# Changing a minibinder against a MarR-type protein

The target is an HTH marR-type domain-containing protein from Erysipelotrichaceae.

Target sequence: MQKNIGRLVSIVYRKRQSIINSLFQEENLPNAEVSILLHLYGNDGLSQEKLTKYLSIDKAAIARSISSLETKGYLRRVKNPKDKREYQIHLTKLGMDSEVLVKGKLDRLNESLLDGVSQKDIDIAYDVLTNIVNNLGIKLQEERK

Starting minibinder sequence: ESPREKIKRLAREIIENAKKGSEEAKKEVAKLAREAIRVAAKLKEGEKSPSGKLRRLLANTSVASEGKASPEVIKELEKILAEFQ

A model of the two together, with the target as the first chain:
Amino acid sequence: MQKNIGRLVSIVYRKRQSIINSLFQEENLPNAEVSILLHLYGNDGLSQEKLTKYLSIDKAAIARSISSLETKGYLRRVKNPKDKREYQIHLTKLGMDSEVLVKGKLDRLNESLLDGVSQKDIDIAYDVLTNIVNNLGIKLQEERK
Amino acid sequence: ESPREKIKRLAREIIENAKKGSEEAKKEVAKLAREAIRVAAKLKEGEKSPSGKLRRLLANTSVASEGKASPEVIKELEKILAEFQ
Repeated sequence: MQKNIGRLVSIVYRKRQSIINSLFQEENLPNAEVSILLHLYGNDGLSQEKLTKYLSIDKAAIARSISSLETKGYLRRVKNPKDKREYQIHLTKLGMDSEVLVKGKLDRLNESLLDGVSQKDIDIAYDVLTNIVNNLGIKLQEERK
Repeated sequence: ESPREKIKRLAREIIENAKKGSEEAKKEVAKLAREAIRVAAKLKEGEKSPSGKLRRLLANTSVASEGKASPEVIKELEKILAEFQ
């Protein structure tokens, strides 16, 4: 009988999300907002549409998180001069300067989660998870048909 | 305390603490600046208003991230605060 990884993936996701909310309590950055910032580091100027696609979160939830980050001063929305219905999302200096803090906290969390796991097993797990991500894309394409 | 009065108080406290230069004062400045940004955004005033100028200055310098305010930034904060009448 094949092991069912679905339950473990769900537990890891939910627990990690809760930990991130606590980890960034002083910055008042919930997991969804941390995720948006992570995608914008090195990808400044992304459209809201591209962020929705990358994060696989519904459009309304992304819009609320972007609005919240803008209120907090981490980013600002700039109308696309070629398409006034679209906003490009730009980091402020506060947003850009937060990269070290945000990535530093997430790196330390990752190290904690992998405590006692050999580098060989980490590499195998990474490859397995990458393959699962790819299968989800293939299955979604097949479901269209 | 009205949001406008709160912003003026926060701006004064930022200026006062920024002049101290201690690591404790820098942490306080960063905290005050992040709160000022949030309160100013809720006023929904234009970018040319004193609150809009304050929000942009704080978000686009090291004040809100590191609590560091150069003499030029402190001078600009004082100018913006004077426009709050």

All structures and binding effects described here are computed predictions, and none has been measured.

## Candidate 1: T61M

Q: Binder Thr61 sits in a loop and only grazes the target's Lys93. Does T61M leave predicted binding unchanged?

A: No, predicted binding drops sharply, and the starting design stays. The candidate has no reliable placement on the target. Methionine is much longer than threonine and lacks its hydroxyl, so this loop may need a small or polar residue.

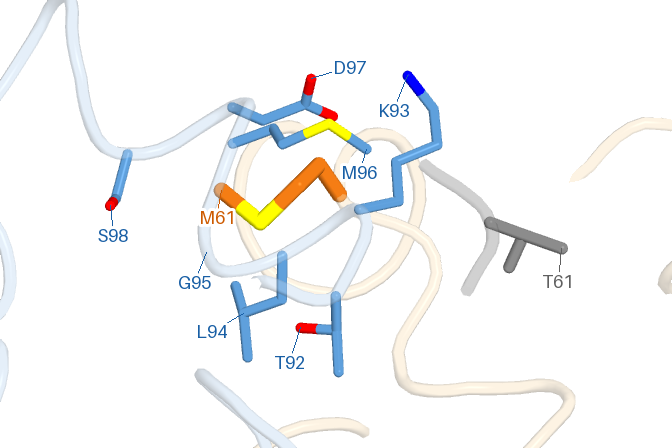
T61M is overlaid on the earlier design's pose near target Lys93 and Leu94, with the old side chain gray, the new one orange and target residues blue. Only one of the repeated predictions is pictured each time, with dashes for its possible hydrogen bonds; some don't hold up in repeat predictions, and the text doesn't count them.

## Candidate 2: A59D

Q: Binder Ala59, in helix 3, rests against the target's Gly73 and Thr92, and its backbone hydrogen-bonds to that of Lys93 and Leu94. How does A59D alter the predicted interaction?

A: The predicted interaction is greatly diminished, and the change is dropped. No dependable complex emerges. Aspartate holds a negative charge close to the backbone, where shedding water in a tight contact is probably costly.

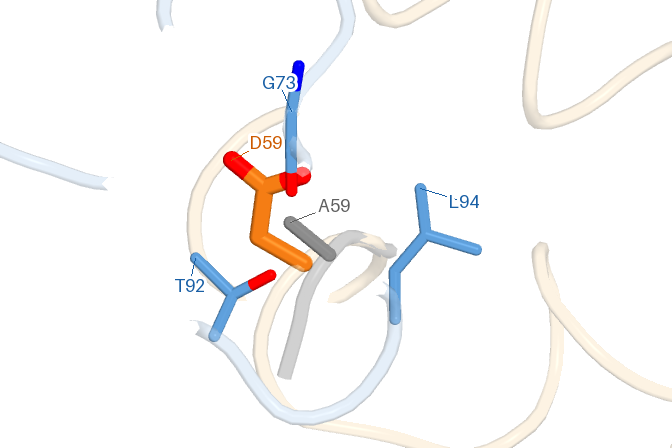
A59D is overlaid on the earlier pose beside target Gly73, Thr92 and Leu94.

## Candidate 3: N60Y

Q: Binder Asn60, also in helix 3, lightly touches the target's Thr92 and Lys93. Up, down or flat: predicted binding after N60Y?

A: Far down, so Asn60 stays. The binder's position becomes uncertain. The aromatic ring may crowd the neighbouring backbone hydrogen bonds, or asparagine itself may provide something that tyrosine cannot.

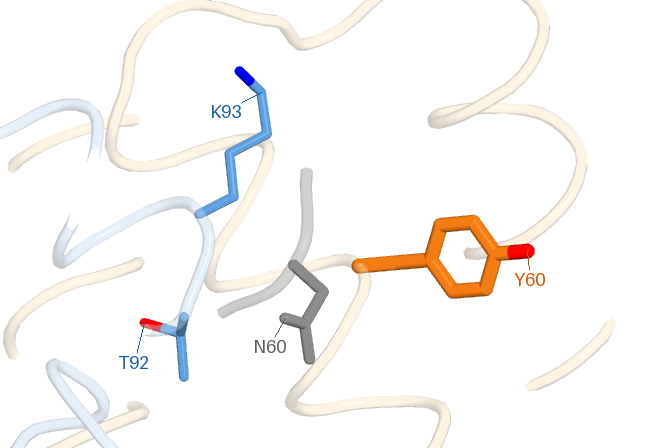
N60Y is overlaid on the earlier pose beside target Thr92 and Lys93.

## Candidate 4: N60G

Q: N60G removes the binder side chain that brushes the target's Thr92 and Lys93. Is complex formation predicted to be favoured or disfavoured?

A: Strongly disfavoured in the prediction, and the starting design remains. Again there is no trustworthy arrangement. Glycine cannot crowd anything, so bulk alone does not account for this position. Asparagine often caps helix ends, and here it may shape the turn into the following loop.

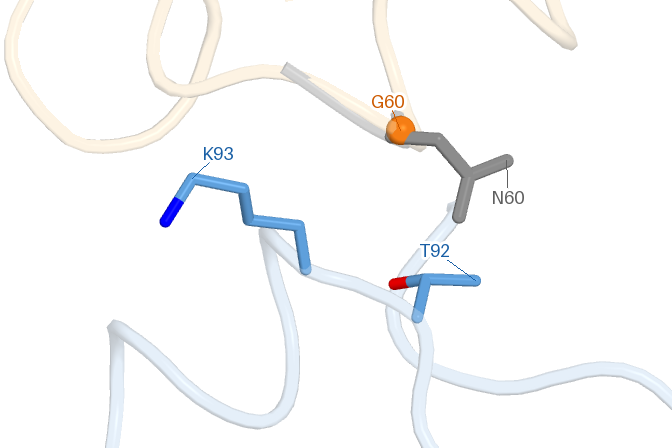
N60G is overlaid on the earlier pose next to target Thr92 and Lys93.

## Candidate 5: A59Q

Q: Binder Ala59 lies against the target's Gly73 and Thr92 and makes backbone hydrogen bonds with Lys93 and Leu94. Could A59Q cost the binder some of its predicted grip?

A: No, the predicted grip tightens, and this becomes the best design so far. Gln59 keeps the same partners and backbone bonds, so no new contact explains the gain. Being neutral and longer than aspartate, glutamine may cover more surface while leaving its polar tip in water.

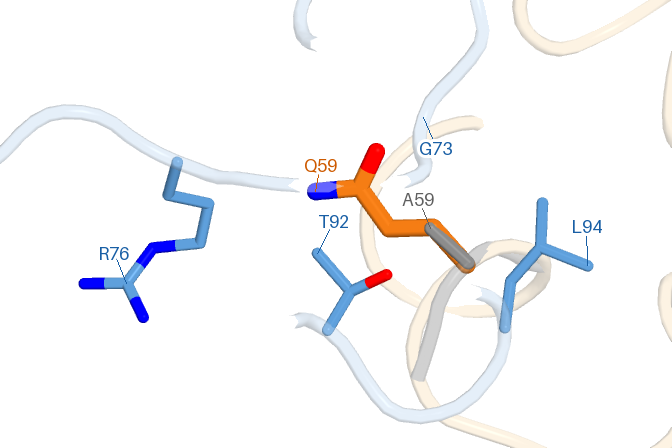
A59Q is shown with target Gly73, Arg76, Thr92 and Leu94.

## Candidate 6: I37L

Q: In the design carrying Gln59, binder Ile37 of helix 2 makes only faint contact with the target's Thr71, Lys72, Gly73 and Leu94. Is predicted binding unchanged by I37L?

A: No, predicted binding falls steeply, and Ile37 is kept. The modelled complex is no longer reliable. The two residues are equally large and similarly nonpolar, which suggests that shape matters: isoleucine branches right beside the backbone, leucine one carbon farther out.

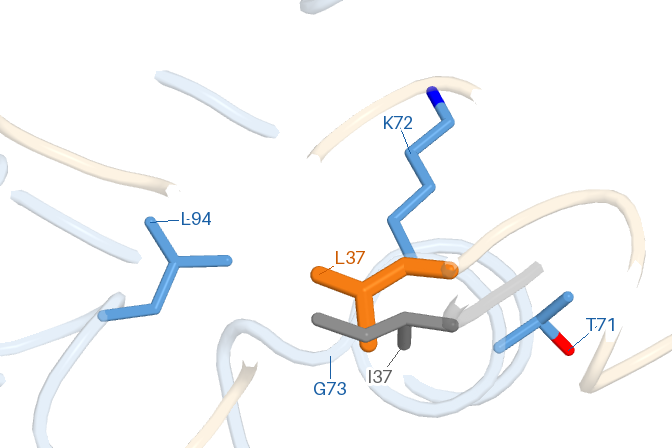
I37L is shown with target Thr71, Lys72, Gly73 and Leu94.

## Candidate 7: R38S, Q59F and T61S

Q: Binder Arg38, in helix 2, leans on the target's Lys72. Gln59 meets Gly73 and Thr92, with backbone bonds to Lys93 and Leu94, while Thr61 grazes Lys93. What do R38S, Q59F and T61S together do to the predicted interaction?

A: They weaken it greatly in the prediction, and all are discarded. The binder finds no convincing placement. Serine may offer Lys72 too little surface, or phenylalanine may be too bulky at 59, but no single change can be blamed.

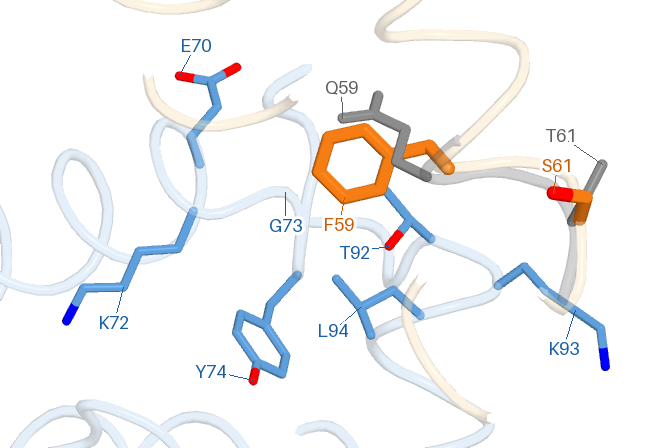
Q59F and T61S are overlaid on the earlier pose near target Gly73, Thr92, Lys93 and Leu94.

## Candidate 8: E28R, R56M and F84L

Q: Binder Glu28 in helix 2, Arg56 in helix 3 and Phe84 in helix 4 have no lasting contact with the target. After E28R, R56M and F84L, is predicted binding up, down or flat?

A: Up, and all three changes join Gln59 in the best design so far. None of the new residues touches the target steadily either, so contacts do not explain the result. The binder's own packing or charge distribution may improve, but the credit belongs to the set.

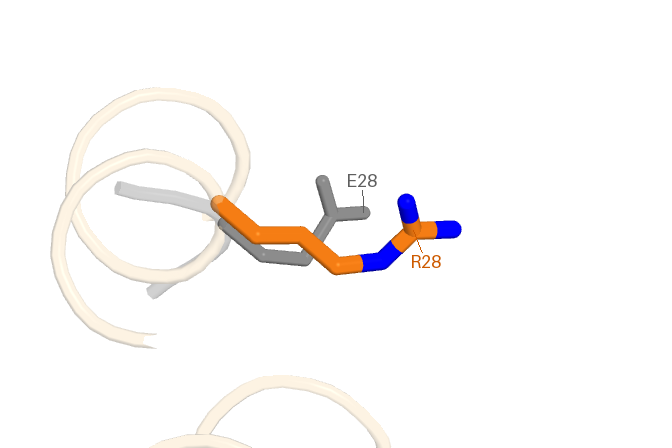
E28R is shown, with no target residue near enough to be drawn.

## Candidate 9: R38N, R55K and Q59L

Q: Binder Arg38 rests on the target's Lys72, and Arg55 in helix 3 hydrogen-bonds to the backbone of Glu70. Gln59 sits against Gly73 and Thr92, bonded through its backbone to Lys93 and Leu94. Do R38N, R55K and Q59L favour or disfavour the modelled complex?

A: They heavily disfavour it, and none is retained. The predicted arrangement is unreliable. Lysine keeps the charge at 55 but may not reach the Glu70 backbone as arginine does. Polar asparagine at 38 or branched leucine at 59 could equally be responsible.

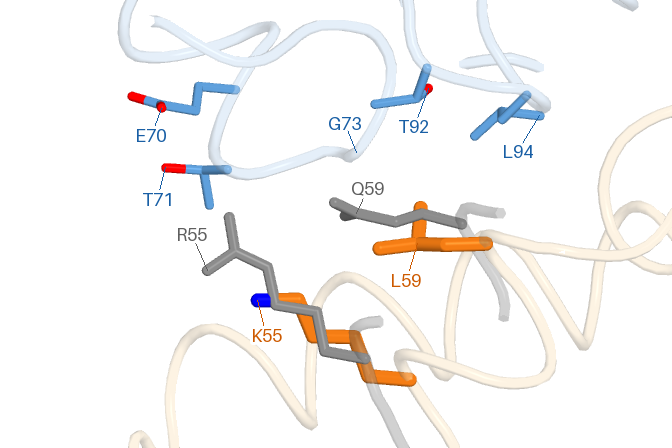
Q59L and R55K are shown with target Glu70, Thr71, Gly73, Thr92 and Leu94.

## Candidate 10: I37Q, R38M and A41E

Q: Along binder helix 2, Ile37 and Arg38 now both press on the target's Lys72, and Ala41 on Thr71. Could I37Q, R38M and A41E loosen the predicted grip?

A: Yes, the predicted grip loosens greatly, and the best design so far stands. No credible complex is found. Glutamine and glutamate bring polar groups into a nonpolar patch, a plausible cause, although their effects cannot be separated from that of Met38.

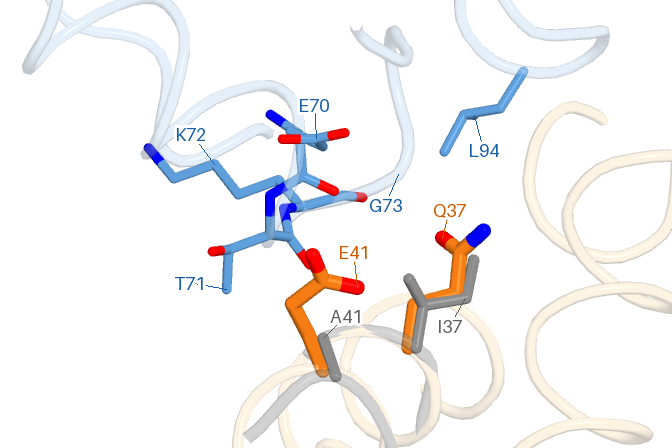
I37Q and A41E are overlaid on the earlier pose near target Thr71, Lys72 and Gly73.

## Candidate 11: I37L

Q: In the design that includes Arg28, Met56 and Leu84, binder Ile37 sits firmly against the target's Lys72. Does I37L leave predicted binding as it is in this setting?

A: No, predicted binding is much weaker, so isoleucine stays. This time the complex can be modelled, but Leu37 only skims Thr71, Lys72 and Leu94. The lost packing supports the inference that isoleucine's shape suits this spot.

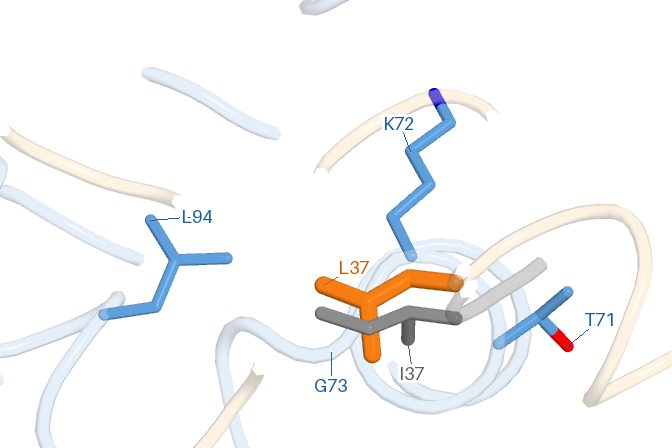
I37L is shown among target Thr71, Lys72, Gly73 and Leu94.

## Candidate 12: K42T, T61Q and E66R

Q: Binder Lys42, in helix 2, lies against the target's Thr71. In the loop, Thr61 brushes Lys93 and Glu66 sits near the similarly charged Asp97. How do K42T, T61Q and E66R affect the predicted interaction?

A: The predicted interaction is severely diminished, and the set is dropped. The binder cannot be placed with confidence. Arginine might be expected to attract Asp97, but any benefit could be masked by a shorter residue at 42 or a longer one at 61. E66R cannot be judged separately.

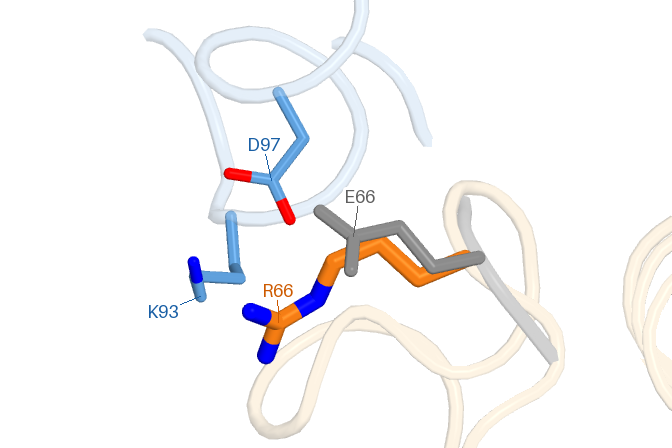
E66R is overlaid on the earlier pose near target Lys93 and Asp97.

## Candidate 13: T61S

Q: Binder Thr61 makes a glancing contact with the target's Lys93. With T61S alone, does predicted binding go up, go down or stay flat?

A: It stays roughly flat, and the best design so far keeps Thr61. Ser61 brushes Lys93 in the same way. A small hydroxyl-bearing residue appears sufficient, which fits the loss with methionine and suggests that T61S was not the main problem in candidate 7.

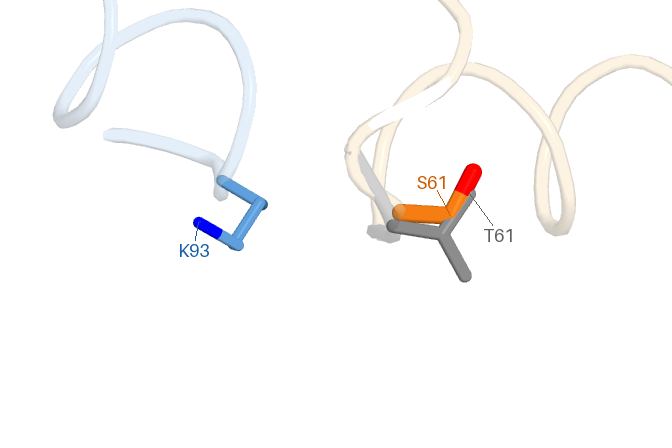
T61S is shown beside target Lys93.

## Candidate 14: R38V

Q: Binder Arg38 lies against the target's Lys72. Is the complex predicted to be favoured or disfavoured by R38V?

A: Favoured in the prediction, and Val38 enters the best design so far. It still packs against Lys72. A compact nonpolar side chain probably suits the hydrocarbon stem of lysine, without setting another positive charge beside it. The earlier serine, asparagine and methionine came with other changes, so they offer no clean comparison.

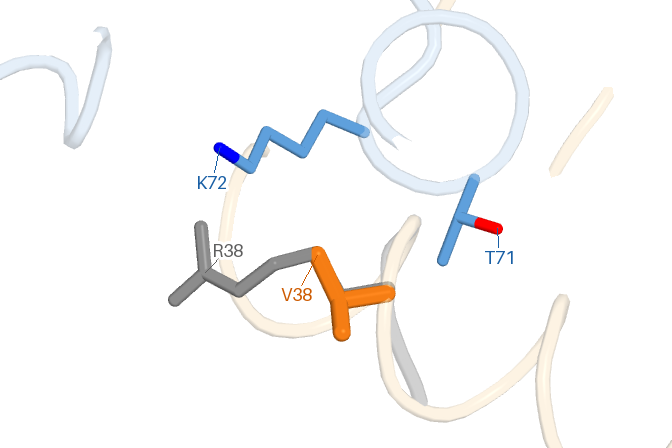
R38V is shown with target Thr71 and Lys72.

## Candidate 15: N60P

Q: Binder Asn60 remains in slight contact with the target's Thr92 and Lys93. Might N60P cost the binder some predicted grip?

A: Yes, much of the predicted grip is lost, and asparagine is retained. No well-defined complex results. Proline restricts the backbone and lacks its NH group. Since tyrosine and glycine also fare badly, Asn60 probably supports a particular local conformation that positions Gln59.

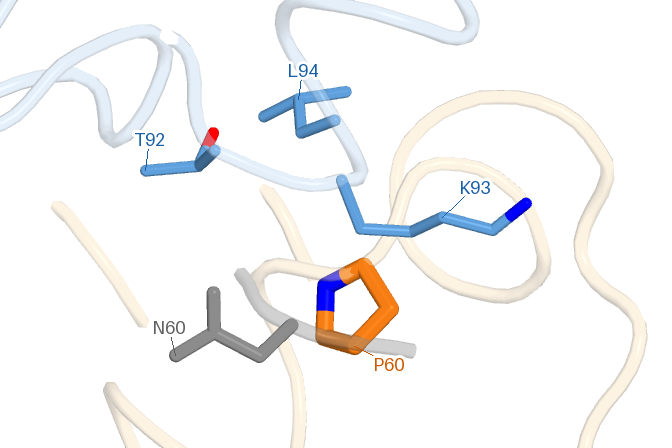
N60P is overlaid on the earlier pose near target Thr92, Lys93 and Leu94.

## Candidate 16: V38D

Q: Binder Val38 nestles against the target's Lys72. Does V38D leave predicted binding unchanged?

A: No, predicted binding goes far down, and Val38 stays. Asp38 only grazes Thr71 and Lys72, and binder Lys42 gains contact with Thr71 without making up the loss. With valine outperforming both arginine and aspartate, nonpolar packing seems to matter more here than an opposite charge.

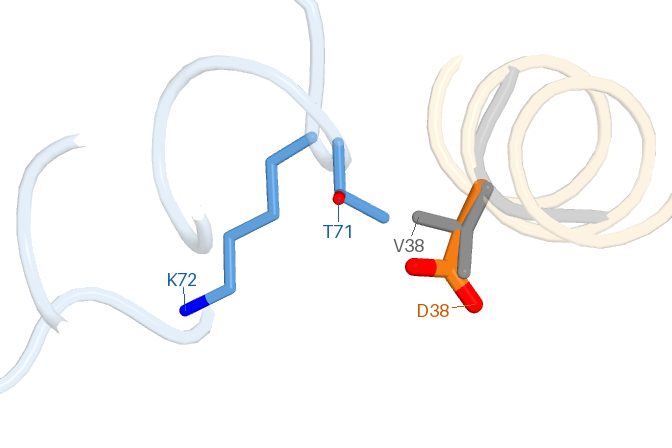
V38D is shown with target Thr71 and Lys72.

## What this target wants from a binder

The best design overall is candidate 14, which carries E28R, R38V, R56M, A59Q and F84L. It is predicted to bind far better than the starting design, and its interface is modelled with confidence.

Final sequence: ESPREKIKRLAREIIENAKKGSEEAKKRVAKLAREAIVVAAKLKEGEKSPSGKLRMLLQNTSVASEGKASPEVIKELEKILAELQ

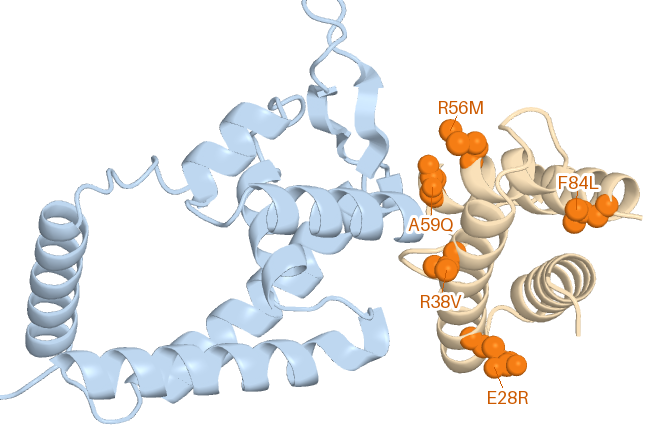
The final complex is shown with the target pale blue, the binder pale orange and the side chains that differ from the start as orange spheres.

The predictions favour a compact nonpolar face on binder helix 2, with Ile37 and Val38 against the target's Lys72 and Ala41 against Thr71. Leucine at 37 and aspartate at 38 are best avoided.

On helix 3, they favour neutral, polar Gln59 against the target's Gly73 and Thr92, with its backbone bonded to Lys93 and Leu94. Aspartate is disfavoured there. Binder Arg55 bonds to the backbone of target Glu70, though it is never changed alone. Despite its light contacts, binder Asn60 is preferred to tyrosine, glycine and proline, while position 61 accepts threonine or serine but not methionine.

In the binder's loop, Ala64 rests on the target's Leu94, and Ser65 touches and hydrogen-bonds to Asp97; neither is varied. Binder Glu66 remains near Asp97, and whether removing that like charge would help is unresolved. Away from the interface, the predictions favour keeping Arg28, Met56 and Leu84 as a group.